# Minibinder designs against LolB

The target is the outer-membrane lipoprotein LolB from Thalassotalea euphylliae.

Target sequence: MNISASINIRKNPLLPVTSPSLTPAEPLAEPTVEGHSKQATHPNSTLKTHQHYWLLWLMLVTSAFLSGCAQLGGVGKPQHYDPNLDRTELLSTINNWQIKGQIAFIQPSKREKASIFWQHDESSQSLNLTTYLGINVMSLESVNGIHQLTIDGKDYQTRNLDQLIWQLTGLTFPSDALTYWVKAVPYSESDEINLSAENQLPATITSYYNNQQWHVQYSRYQEFQGVQLPTSILIKQQGLTIKLAIRQWQI

Starting binder sequence: MEEIVKELKDLFFKYVKDEKRKDLFKELRKHVKEFYDSTDKKDEKKAYKKTKQDLKNLRDLLKENGQDDNEELKKGLQDVENTVDLFNEDDN

Structure prediction before any mutation:
Amino acid sequence: MNISASINIRKNPLLPVTSPSLTPAEPLAEPTVEGHSKQATHPNSTLKTHQHYWLLWLMLVTSAFLSGCAQLGGVGKPQHYDPNLDRTELLSTINNWQIKGQIAFIQPSKREKASIFWQHDESSQSLNLTTYLGINVMSLESVNGIHQLTIDGKDYQTRNLDQLIWQLTGLTFPSDALTYWVKAVPYSESDEINLSAENQLPATITSYYNNQQWHVQYSRYQEFQGVQLPTSILIKQQGLTIKLAIRQWQI
Amino acid sequence: MEEIVKELKDLFFKYVKDEKRKDLFKELRKHVKEFYDSTDKKDEKKAYKKTKQDLKNLRDLLKENGQDDNEELKKGLQDVENTVDLFNEDDN
């Protein structure tokens, strides 16, 4: 359970930083100095686990009991469907979504895995990574371009999320582009989409983001609320592969 | 990931009354945890193979108990398998 220790070791002193971005305003709120320690090993995980069991039992009982409930029909209604938009245009207009699943970060000598819960809307997002046992190891809250990142109980604030993640972990993380790529939608003009001949859904995106080449591969499309969305996503750049196994989409 | 394995266990306990289910889920939890906690490719592959065998044993249990057409159980097993298959794939 050493993601924390790894992250700390990976604070790479190789940073010939563009000097400044991390200094400004990172801890605007001054801190929760107390909050950055080991208190996170508390029963928080345990309490969250118990709450999730109750929710799961409720969902199970509901589906066995009431089932064929119009609620599923209502959720599956294409409230986002517009027959005058192609898929990419439709998904580009959908800014409120959430994902539950698993994520892996793979480097030549190290592989790390976590559960991910990620919520996104027009001006904000919330992303949480937890260990196998449900211990939170990373939380991100973003509102209007201000990012508050918690790693192992230590709090940071920045307007440049990718730089902060690089400083703390050594990972080149494509934070802005990823919010588009998970939907299989291009982020910028440099993104090249290739469609599958079989089903005309995006099979790959190739991109140039932050001066690096990125290759995204999509598979295991499933229908969620009337829209085909990928549930297996590989995101590759030199020295890093990110894998997403998405169990649930909410759009 | 523990929650996903727990959800699958609860589904099995709902539909399958076979006493073997307890030991099979003990093995699945152990090997999925080993897979998830592994940080190098060799250990990950070893746990992956054990996890795949556990999933096969659980599918065999479904067949023995007349539940191999139960869509909830099939989906639950497939979700675990898809995740470990994706994460184990060779990226070279």
């Amino acid at each position: 359970m050493n993601i924390s220790a790894s992250i700390n070791i990976r604070k790479n002193p190789l940073l010939p930083v563009t000097s400044p971005s991390l200094t400004p305003a990172e801890p605007l709120a001054e801190p929760t100095v107390e909050g950055h320690s080991k208190q996170a090993t508390h029963p928080n995980s345990t309490l969250k686990t118990h709450q999730h069991y109750w929710l799961l039992w409720l969902m199970l009982v509901t589906s066995a009991f009431l089932s064929g409930c119009a609620q599923l029909g209502g959720v599956g209604k294409p409230q986002h469907y517009d027959p005058n938009l192609d898929r990419t245009e439709l998904l580009s207009t959908i800014n409120n979504w959430q994902i539950k699943g698993q994520i892996a970060f793979i480097q030549p000598s190290k592989r790390e895995k976590a559960s991910i819960f990620w919520q996104h809307d027009e001006s904000s997002q919330s992303l949480n990574l937890t260990t196998y046992l449900g211990i939170n190891v990373m939380s991100l809250e973003s509102v209007n371009g201000i990012h508050q990142l918690t790693i192992d109980g230590k709090d940071y604030q920045t307007r440049n999320l990718d730089q902060l993640i690089w400083q703390l972990t050594g990972l080149t993380f494509p934070s802005d582009a990823l919010t588009y790529w998970v939907k299989a939608v291009p982020y910028s003009e440099s993104d090249e989409i290739n469609l599958s001949a079989e089903n005309q859904l995006p099979a790959t995106i190739t991109s140039y983001y932050n001066n690096q080449q990125w290759h995204v591969q999509y598979s295991r499309y499933q229908e969620f609320q009337g829209v085909q969305l990928p549930t297996s996503i590989l995101i590759k750049q030199q020295g890093l592969t990110i894998k997403l196994a998405i169990r649930q989409w909410q759009i | 990931m523990e929650e996903i394995v727990k959800e699958l266990k609860d589904l099995f306990f709902k539909y399958v009354k076979d006493e073997k289910r307890k030991d099979l889920f003990k093995e699945l939890r152990k090997h999925v945890k080993e897979f998830y906690d592994s940080t190098d490719k060799k250990d990950e592959k070893k746990a992956y193979k054990k996890t795949k065998q556990d999933l096969k044993n659980l599918r065999d249990l479904l067949k023995e108990n007349g539940q191999d057409d139960n869509e909830e159980l099939k989906k639950g097993l497939q979700d675990v398998e898809n995740t470990v298959d994706l994460f184990n794939e060779d990226d070279n």

All structures and effects on binding described here come from computational prediction, not measurement.

## Design 1: Ser38 to Tyr, Glu44 to Trp

In the starting binder, which is the reference, the Ser38 backbone hydrogen-bonds to target Lys113, and Glu44 forms salt bridges with target Arg111 and Lys113. The changed binder is predicted to bind far less avidly. It has no reliable pose. Losing the acid beside two positive side chains is a plausible cause, though the added bulk may also matter.

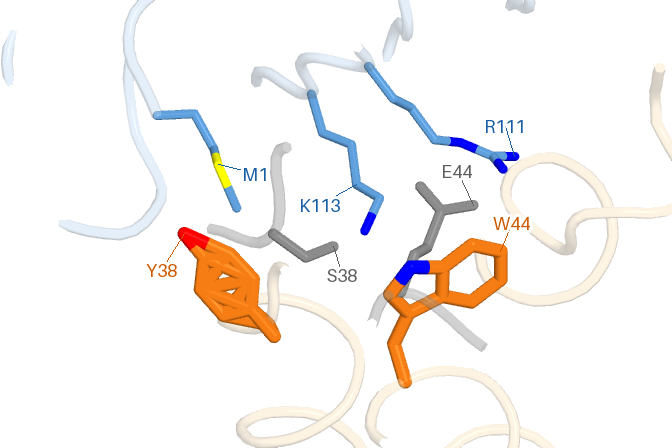
Glu44 to Trp and Ser38 to Tyr near target Arg111 and Lys113, with old side chains gray, new ones orange and target residues blue. The close-ups each come from a single predicted structure, whose polar contacts are dashed; only those that persist from model to model count as bonds in the text.

## Design 2: Met1 to Gln, Ile4 to Ser

Met1 rests against target Gln102 and Tyr132, and Ile4 against target Arg247. Predicted affinity declines sharply. Gln1 keeps its neighbors and adds a hydrogen bond to target Ser115, but Ser4 hardly reaches Arg247, and binder Glu2 loses its backbone bond to Tyr132. The polar replacements may give up useful nonpolar packing.

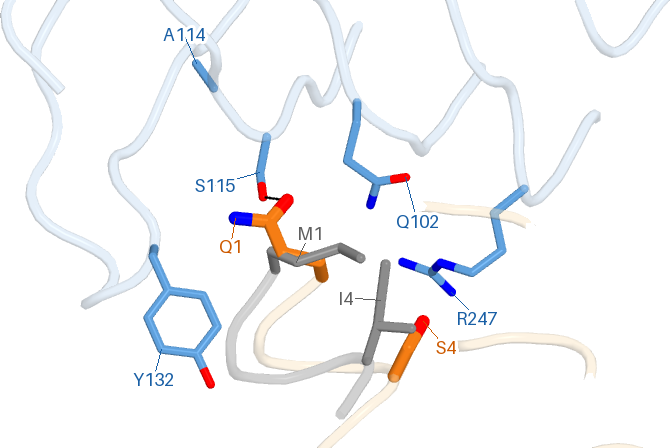
Met1 to Gln and Ile4 to Ser with target Gln102, Ser115, Tyr132 and Arg247.

## Design 3: Met1 to Ala, Ile4 to Val, Tyr36 to Ile, Glu72 to Arg

Met1 and Ile4 sit as before, and Glu72 is away from the interface. Tyr36, in helix 2, lies against target Gln102, Lys113, Ala114 and Tyr132 and hydrogen-bonds to the target's strands. The combination is computed to be strongly unfavorable. Val4 still meets Arg247, but Ala1 lets go of Gln102 and Ile36 touches only Lys113, suggesting that shorter side chains underfill this site.

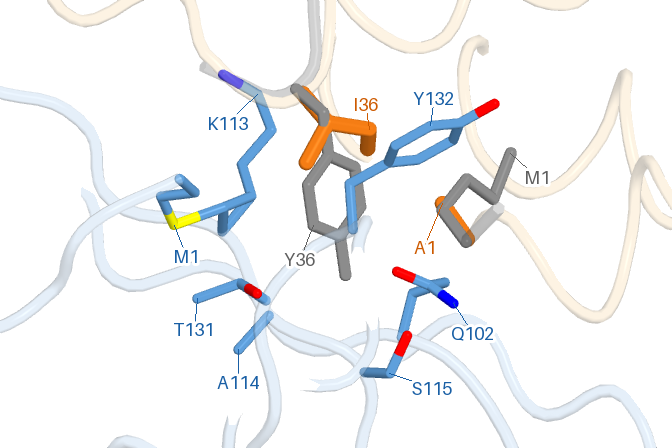
Tyr36 to Ile and Met1 to Ala with target Gln102, Lys113, Ala114 and Tyr132.

## Design 4: Tyr36 to Leu, Phe87 to Arg

Tyr36 shares target Gln102 and Lys113 with Phe87 of helix 4, which also covers target Ile103, Ala104, Lys243 and Ala245. This binder is expected to bind much more weakly than the reference. The pose shifts, Leu36 has no lasting contact, and Arg87 sits near the positive Lys113. Lost aromatic packing and charge repulsion probably both contribute.

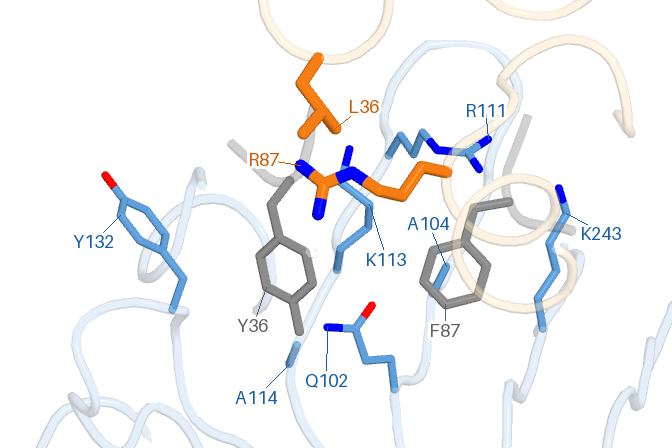
Phe87 to Arg and Tyr36 to Leu with target Gln102, Ala104, Lys113 and Lys243.

## Design 5: Ser38 to Gly, Thr39 to Leu, Glu44 to Phe, Asp79 to Pro

The Ser38 and Thr39 backbones bond to target Lys113 and Arg111, Glu44 pairs with both, and Asp79 grazes target Arg247. Modelled affinity falls steeply. No dependable pose emerges. The salt bridges are again removed, and proline may also distort helix 4.

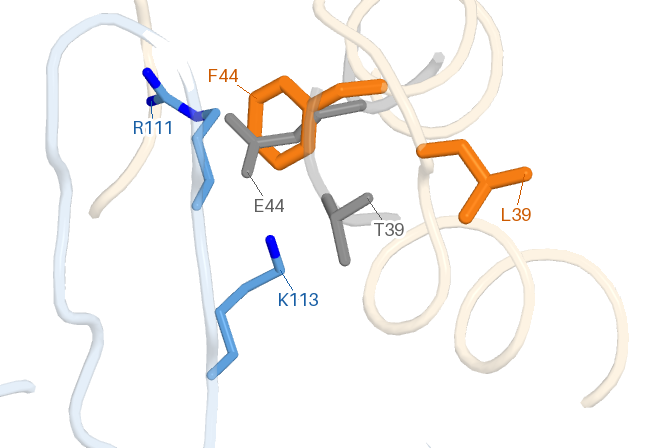
Glu44 to Phe and Thr39 to Leu, overlaid on the reference pose, with target Arg111 and Lys113.

## Design 6: Glu44 to Trp, Glu89 to Arg

Glu44 pairs with target Arg111 and Lys113, while the Glu89 backbone bonds to target Lys243. The changes are predicted to be very unfavorable. The pose is again uncertain. Every design so far lacking Glu44 shares this result, which suggests that its charge matters, although it never changes alone.

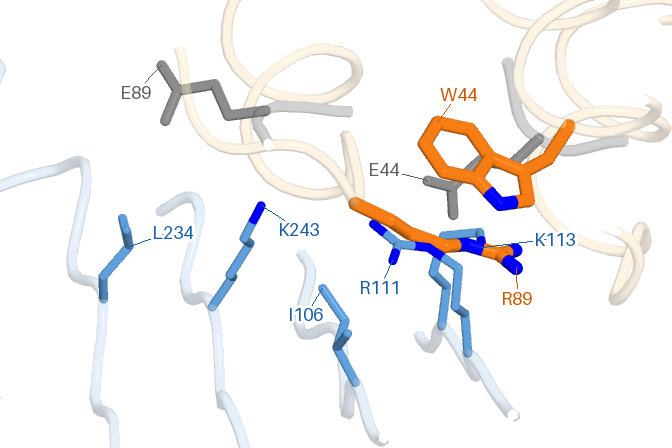
Glu89 to Arg and Glu44 to Trp, overlaid on the reference pose, with target Arg111, Lys113 and Lys243.

## Design 7: Phe35 to Tyr, Asn82 to Glu

Phe35 meets target Lys113 through packing and a backbone hydrogen bond, and Asn82 touches target Arg220. This variant should, by prediction, bind far less avidly. Glu82 gains a salt bridge to Arg220, but Tyr35 loses the backbone bond, and binder Thr83 and Phe87 leave target Ala245. The new charge pair apparently cannot offset a looser helix 4.

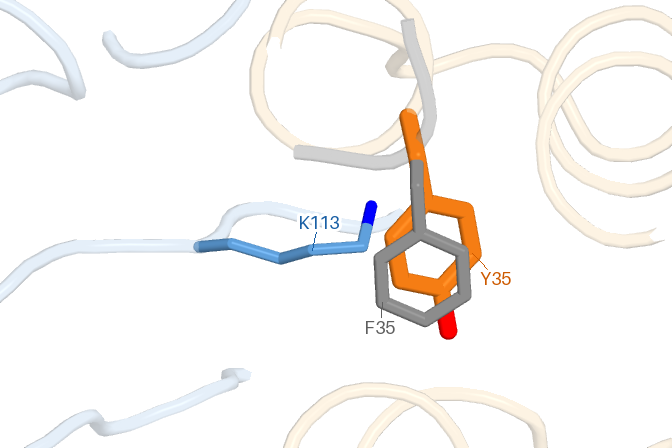
Phe35 to Tyr beside target Lys113.

## Design 8: Glu3 to Asp, Phe35 to Met, Leu86 to Val, Glu89 to Leu

Glu3 has no steady partner, Phe35 lies on target Lys113, Leu86 covers target Ser232, Lys243 and Ala245, and Glu89 bonds to Lys243. Computed affinity declines. Asp3 pairs with target Arg247 and Leu89 reaches target Arg111, but Met35 only brushes Lys113, and Val86 trades Ser232 for target Ala104. Binder Phe87 also loses packing, which may outweigh the gains.

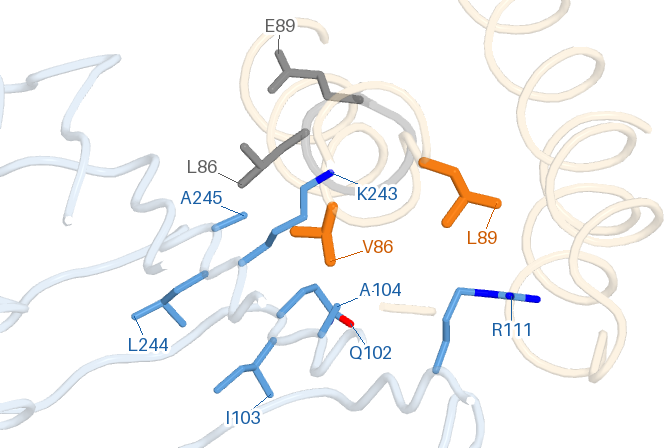
Leu86 to Val and Glu89 to Leu with target Ala104, Arg111, Lys243 and Ala245.

## Design 9: Val32 to Phe, Phe35 to Glu, Thr39 to Trp, Asp91 to Tyr

Val32 grazes target Tyr132, Phe35 and Thr39 hold target Lys113 and Arg111, and Asp91 forms a salt bridge with target Lys243. The set is modelled as highly unfavorable. With no trustworthy pose, contacts cannot identify the cause.

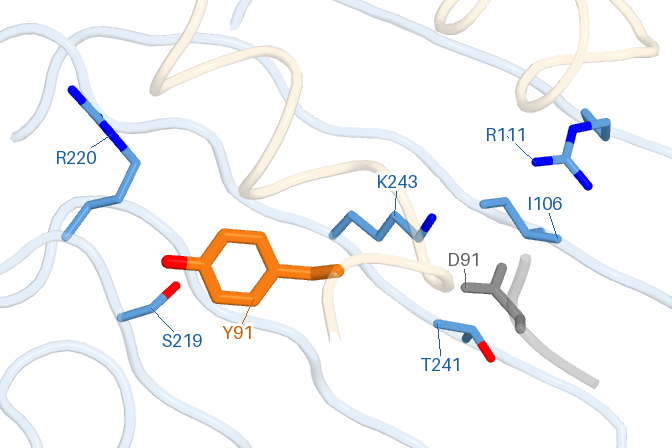
Asp91 to Tyr, overlaid on the reference pose, with target Arg111, Thr241 and Lys243.

## Design 10: Tyr36 to Trp, Asp91 to Glu

Tyr36 hydrogen-bonds to target Gln102, Ala114 and Ser115, and Asp91 pairs with target Lys243. The binder is expected to hold the target far less tightly. Trp36 keeps the packing without those hydrogen bonds, and Glu91 loses the salt bridge despite retaining its charge. Either larger side chain may fit poorly.

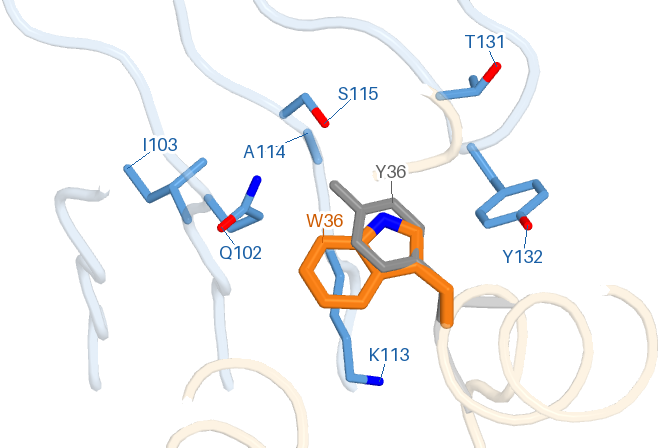
Tyr36 to Trp with target Gln102, Lys113, Ala114, Ser115 and Tyr132.

## Design 11: Glu7 to Lys, Lys33 to Pro, Asn82 to Asp, Asp91 to Met

Glu7 and Asp91 form salt bridges with target Arg247 and Lys243, while Lys33 and Asn82 touch target Tyr132 and Arg220. Predicted affinity drops greatly. Asp82 pairs with Arg220, but Lys7 and Met91 disengage. The lost charge pairs probably hurt, and Pro33 may strain helix 2.

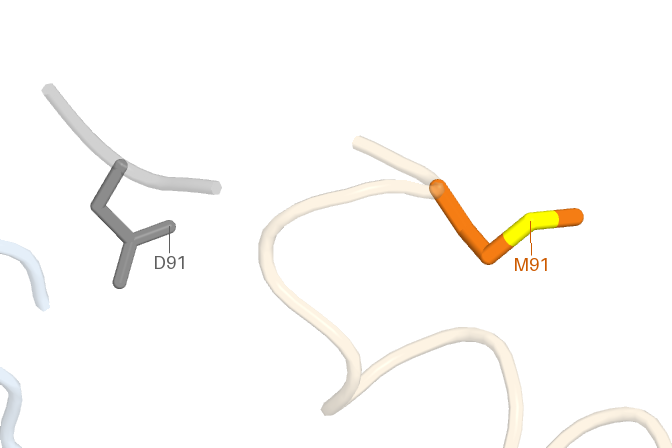
Asp91 to Met, with the old binder overlaid on the new pose and no target residue near enough to draw.

## Design 12: Asn82 to Lys, Leu86 to Ala

Asn82 touches target Arg220, and Leu86 spans target Ser232, Lys243 and Ala245. The pair is computed to be markedly unfavorable. Lys82 leaves Arg220, Ala86 scarcely reaches the strands, and binder Thr83 and Phe87 lose Ala245. Repulsion and lost nonpolar bulk could each unseat helix 4.

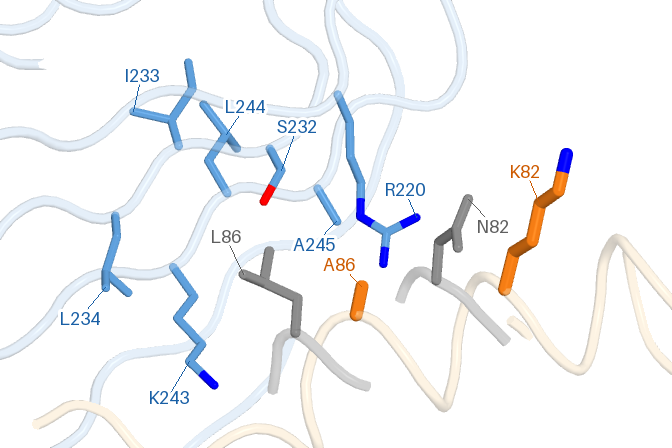
Leu86 to Ala and Asn82 to Lys with target Arg220, Ser232, Lys243 and Ala245.

## Design 13: Glu2 to Ile, Glu3 to Asp, Asp10 to Gly, Phe35 to Leu

Glu2 makes a backbone bond with target Tyr132, Glu3 and Asp10 lack steady contacts, and Phe35 lies on target Lys113. This binder is predicted to bind less avidly. Ile2 touches Tyr132 and target Leu133 but loses the bond, while Leu35, like Met35, barely meets Lys113. Packing on that lysine may need a ring.

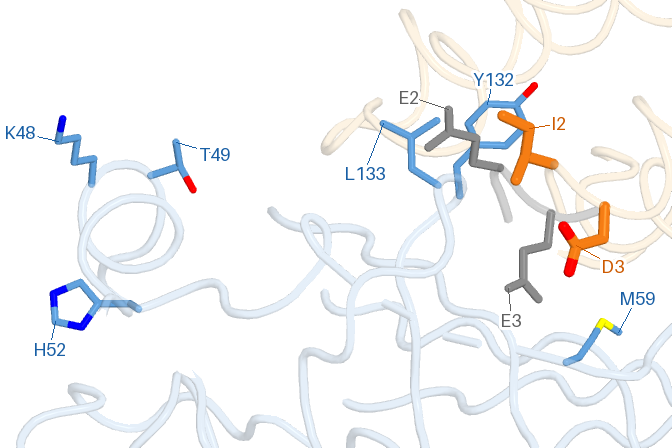
Glu2 to Ile and Glu3 to Asp, with target residues including Tyr132 and Leu133.

## Design 14: Met1 to Glu, Leu11 to Arg, Phe35 to Tyr, Lys41 to Gln

Met1 contacts target Gln102, Ser115 and Tyr132, Leu11 is off the interface, Phe35 holds target Lys113, and Lys41 skims target Arg111. Expected affinity declines heavily. Glu1 gains hydrogen bonds, but Tyr35 again lacks the backbone bond and helix 4 sheds contacts. Arg11 might also disturb the binder's fold.

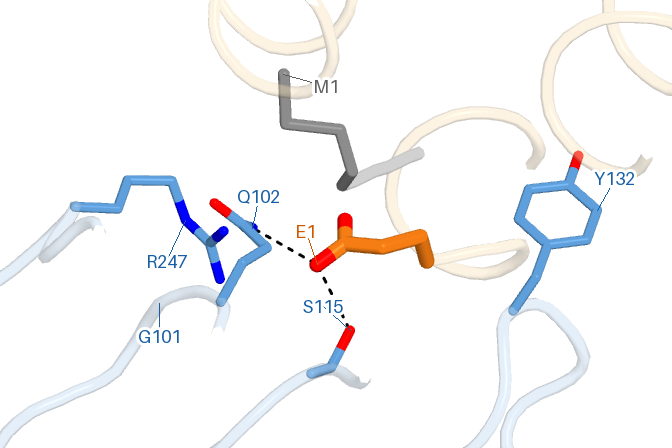
Met1 to Glu with target Gln102, Ser115, Tyr132 and Arg247.

## Design 15: Tyr36 to Met, Asn88 to Ala

Tyr36 packs and hydrogen-bonds between target Gln102, Lys113 and Tyr132, while Asn88 grazes target Lys243. The pair is predicted to be favorable and becomes the reference. Met36 keeps those packing partners without the hydrogen bonds, and Ala88 has no steady contact. Binder Lys33 reaches target Leu133, and Ser38 adds a bond to Lys113. Flexible, unbranched methionine may fit where Ile, Leu and Trp do not, though Ala88 could share the credit.

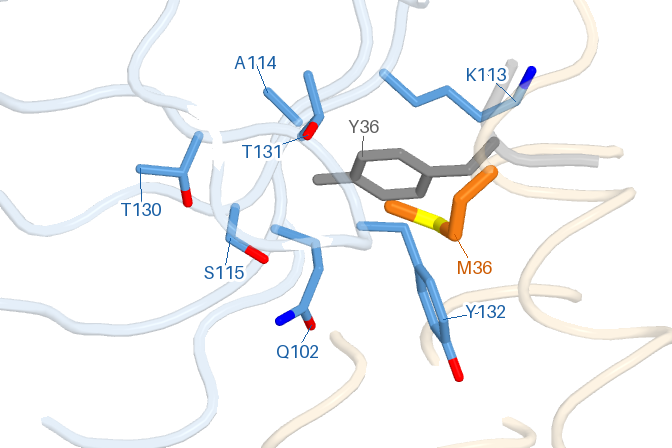
Tyr36 to Met with target Gln102, Lys113, Ala114 and Tyr132.

## Design 16: Lys6 to Gln, Asp40 to Ser, Lys41 to Arg, Val80 to Ile

In the new reference, Lys6 and Val80 lack steady target contacts, while Asp40 and Lys41 skim target Arg111. The changed binder is expected to bind more avidly and is carried forward. Arg41 lies against Arg111 despite their like charges, perhaps because arginines can stack. Met36 now reaches target Ala114, and Glu2 regains a backbone bond to target Tyr132 that design 15 lacks. No single change can be credited.

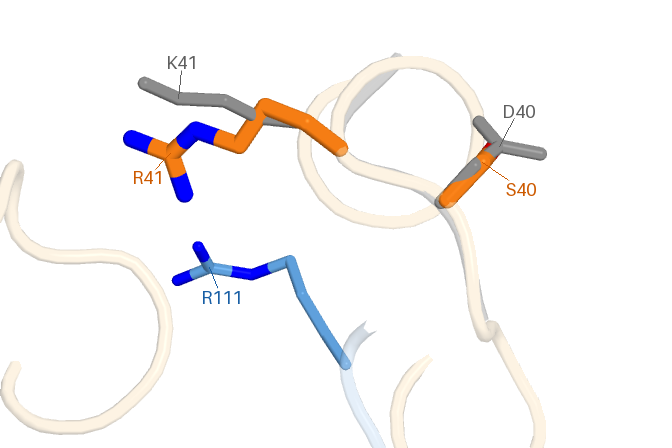
Lys41 to Arg and Asp40 to Ser beside target Arg111.

## What the predictions favor

Design 16 is the best overall, with a confidently modelled interface and far stronger predicted binding than the start. It carries Gln6, Met36, Ser40, Arg41, Ile80 and Ala88.

Final binder sequence: MEEIVQELKDLFFKYVKDEKRKDLFKELRKHVKEFMDSTSRKDEKKAYKKTKQDLKNLRDLLKENGQDDNEELKKGLQDIENTVDLFAEDDN

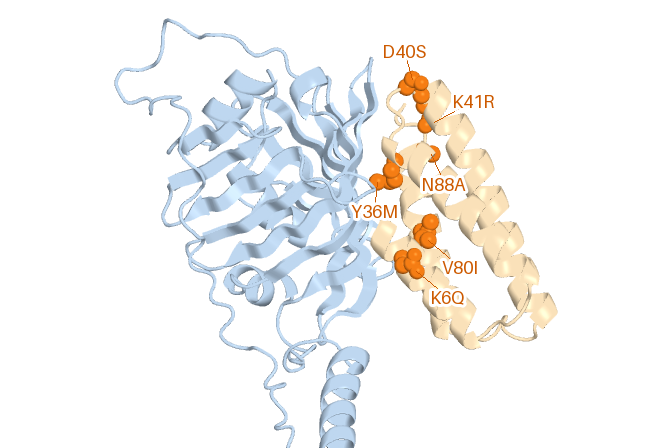
The final complex, with the target pale blue, the binder pale orange and changed side chains as orange spheres.

Because changes always come in groups, preferences at single positions remain inferences. The predictions favor nonpolar cover across the target's strands: binder Phe87 and Leu86 around target Ala104, Lys243 and Ala245, with Thr83 also on Ala245, a contact many weaker designs lose. Binder Met1 and Met36 suit target Gln102 and Tyr132, Phe35 suits target Lys113, and Ile4 suits target Arg247.

The target's positive residues appear to want well-placed acids, especially binder Glu44 for Arg111 and Lys113, and Asp91 for Lys243. Ser38 and Thr39 supply backbone hydrogen bonds, and neutral Asn82 accommodates target Arg220.

The predictions disfavor aromatics at binder position 44, smaller side chains at 86, positive charge at 82 or 87, and Ile, Leu or Trp at 36. They also argue against gaining a peripheral salt bridge or hydrogen bond at the expense of central packing.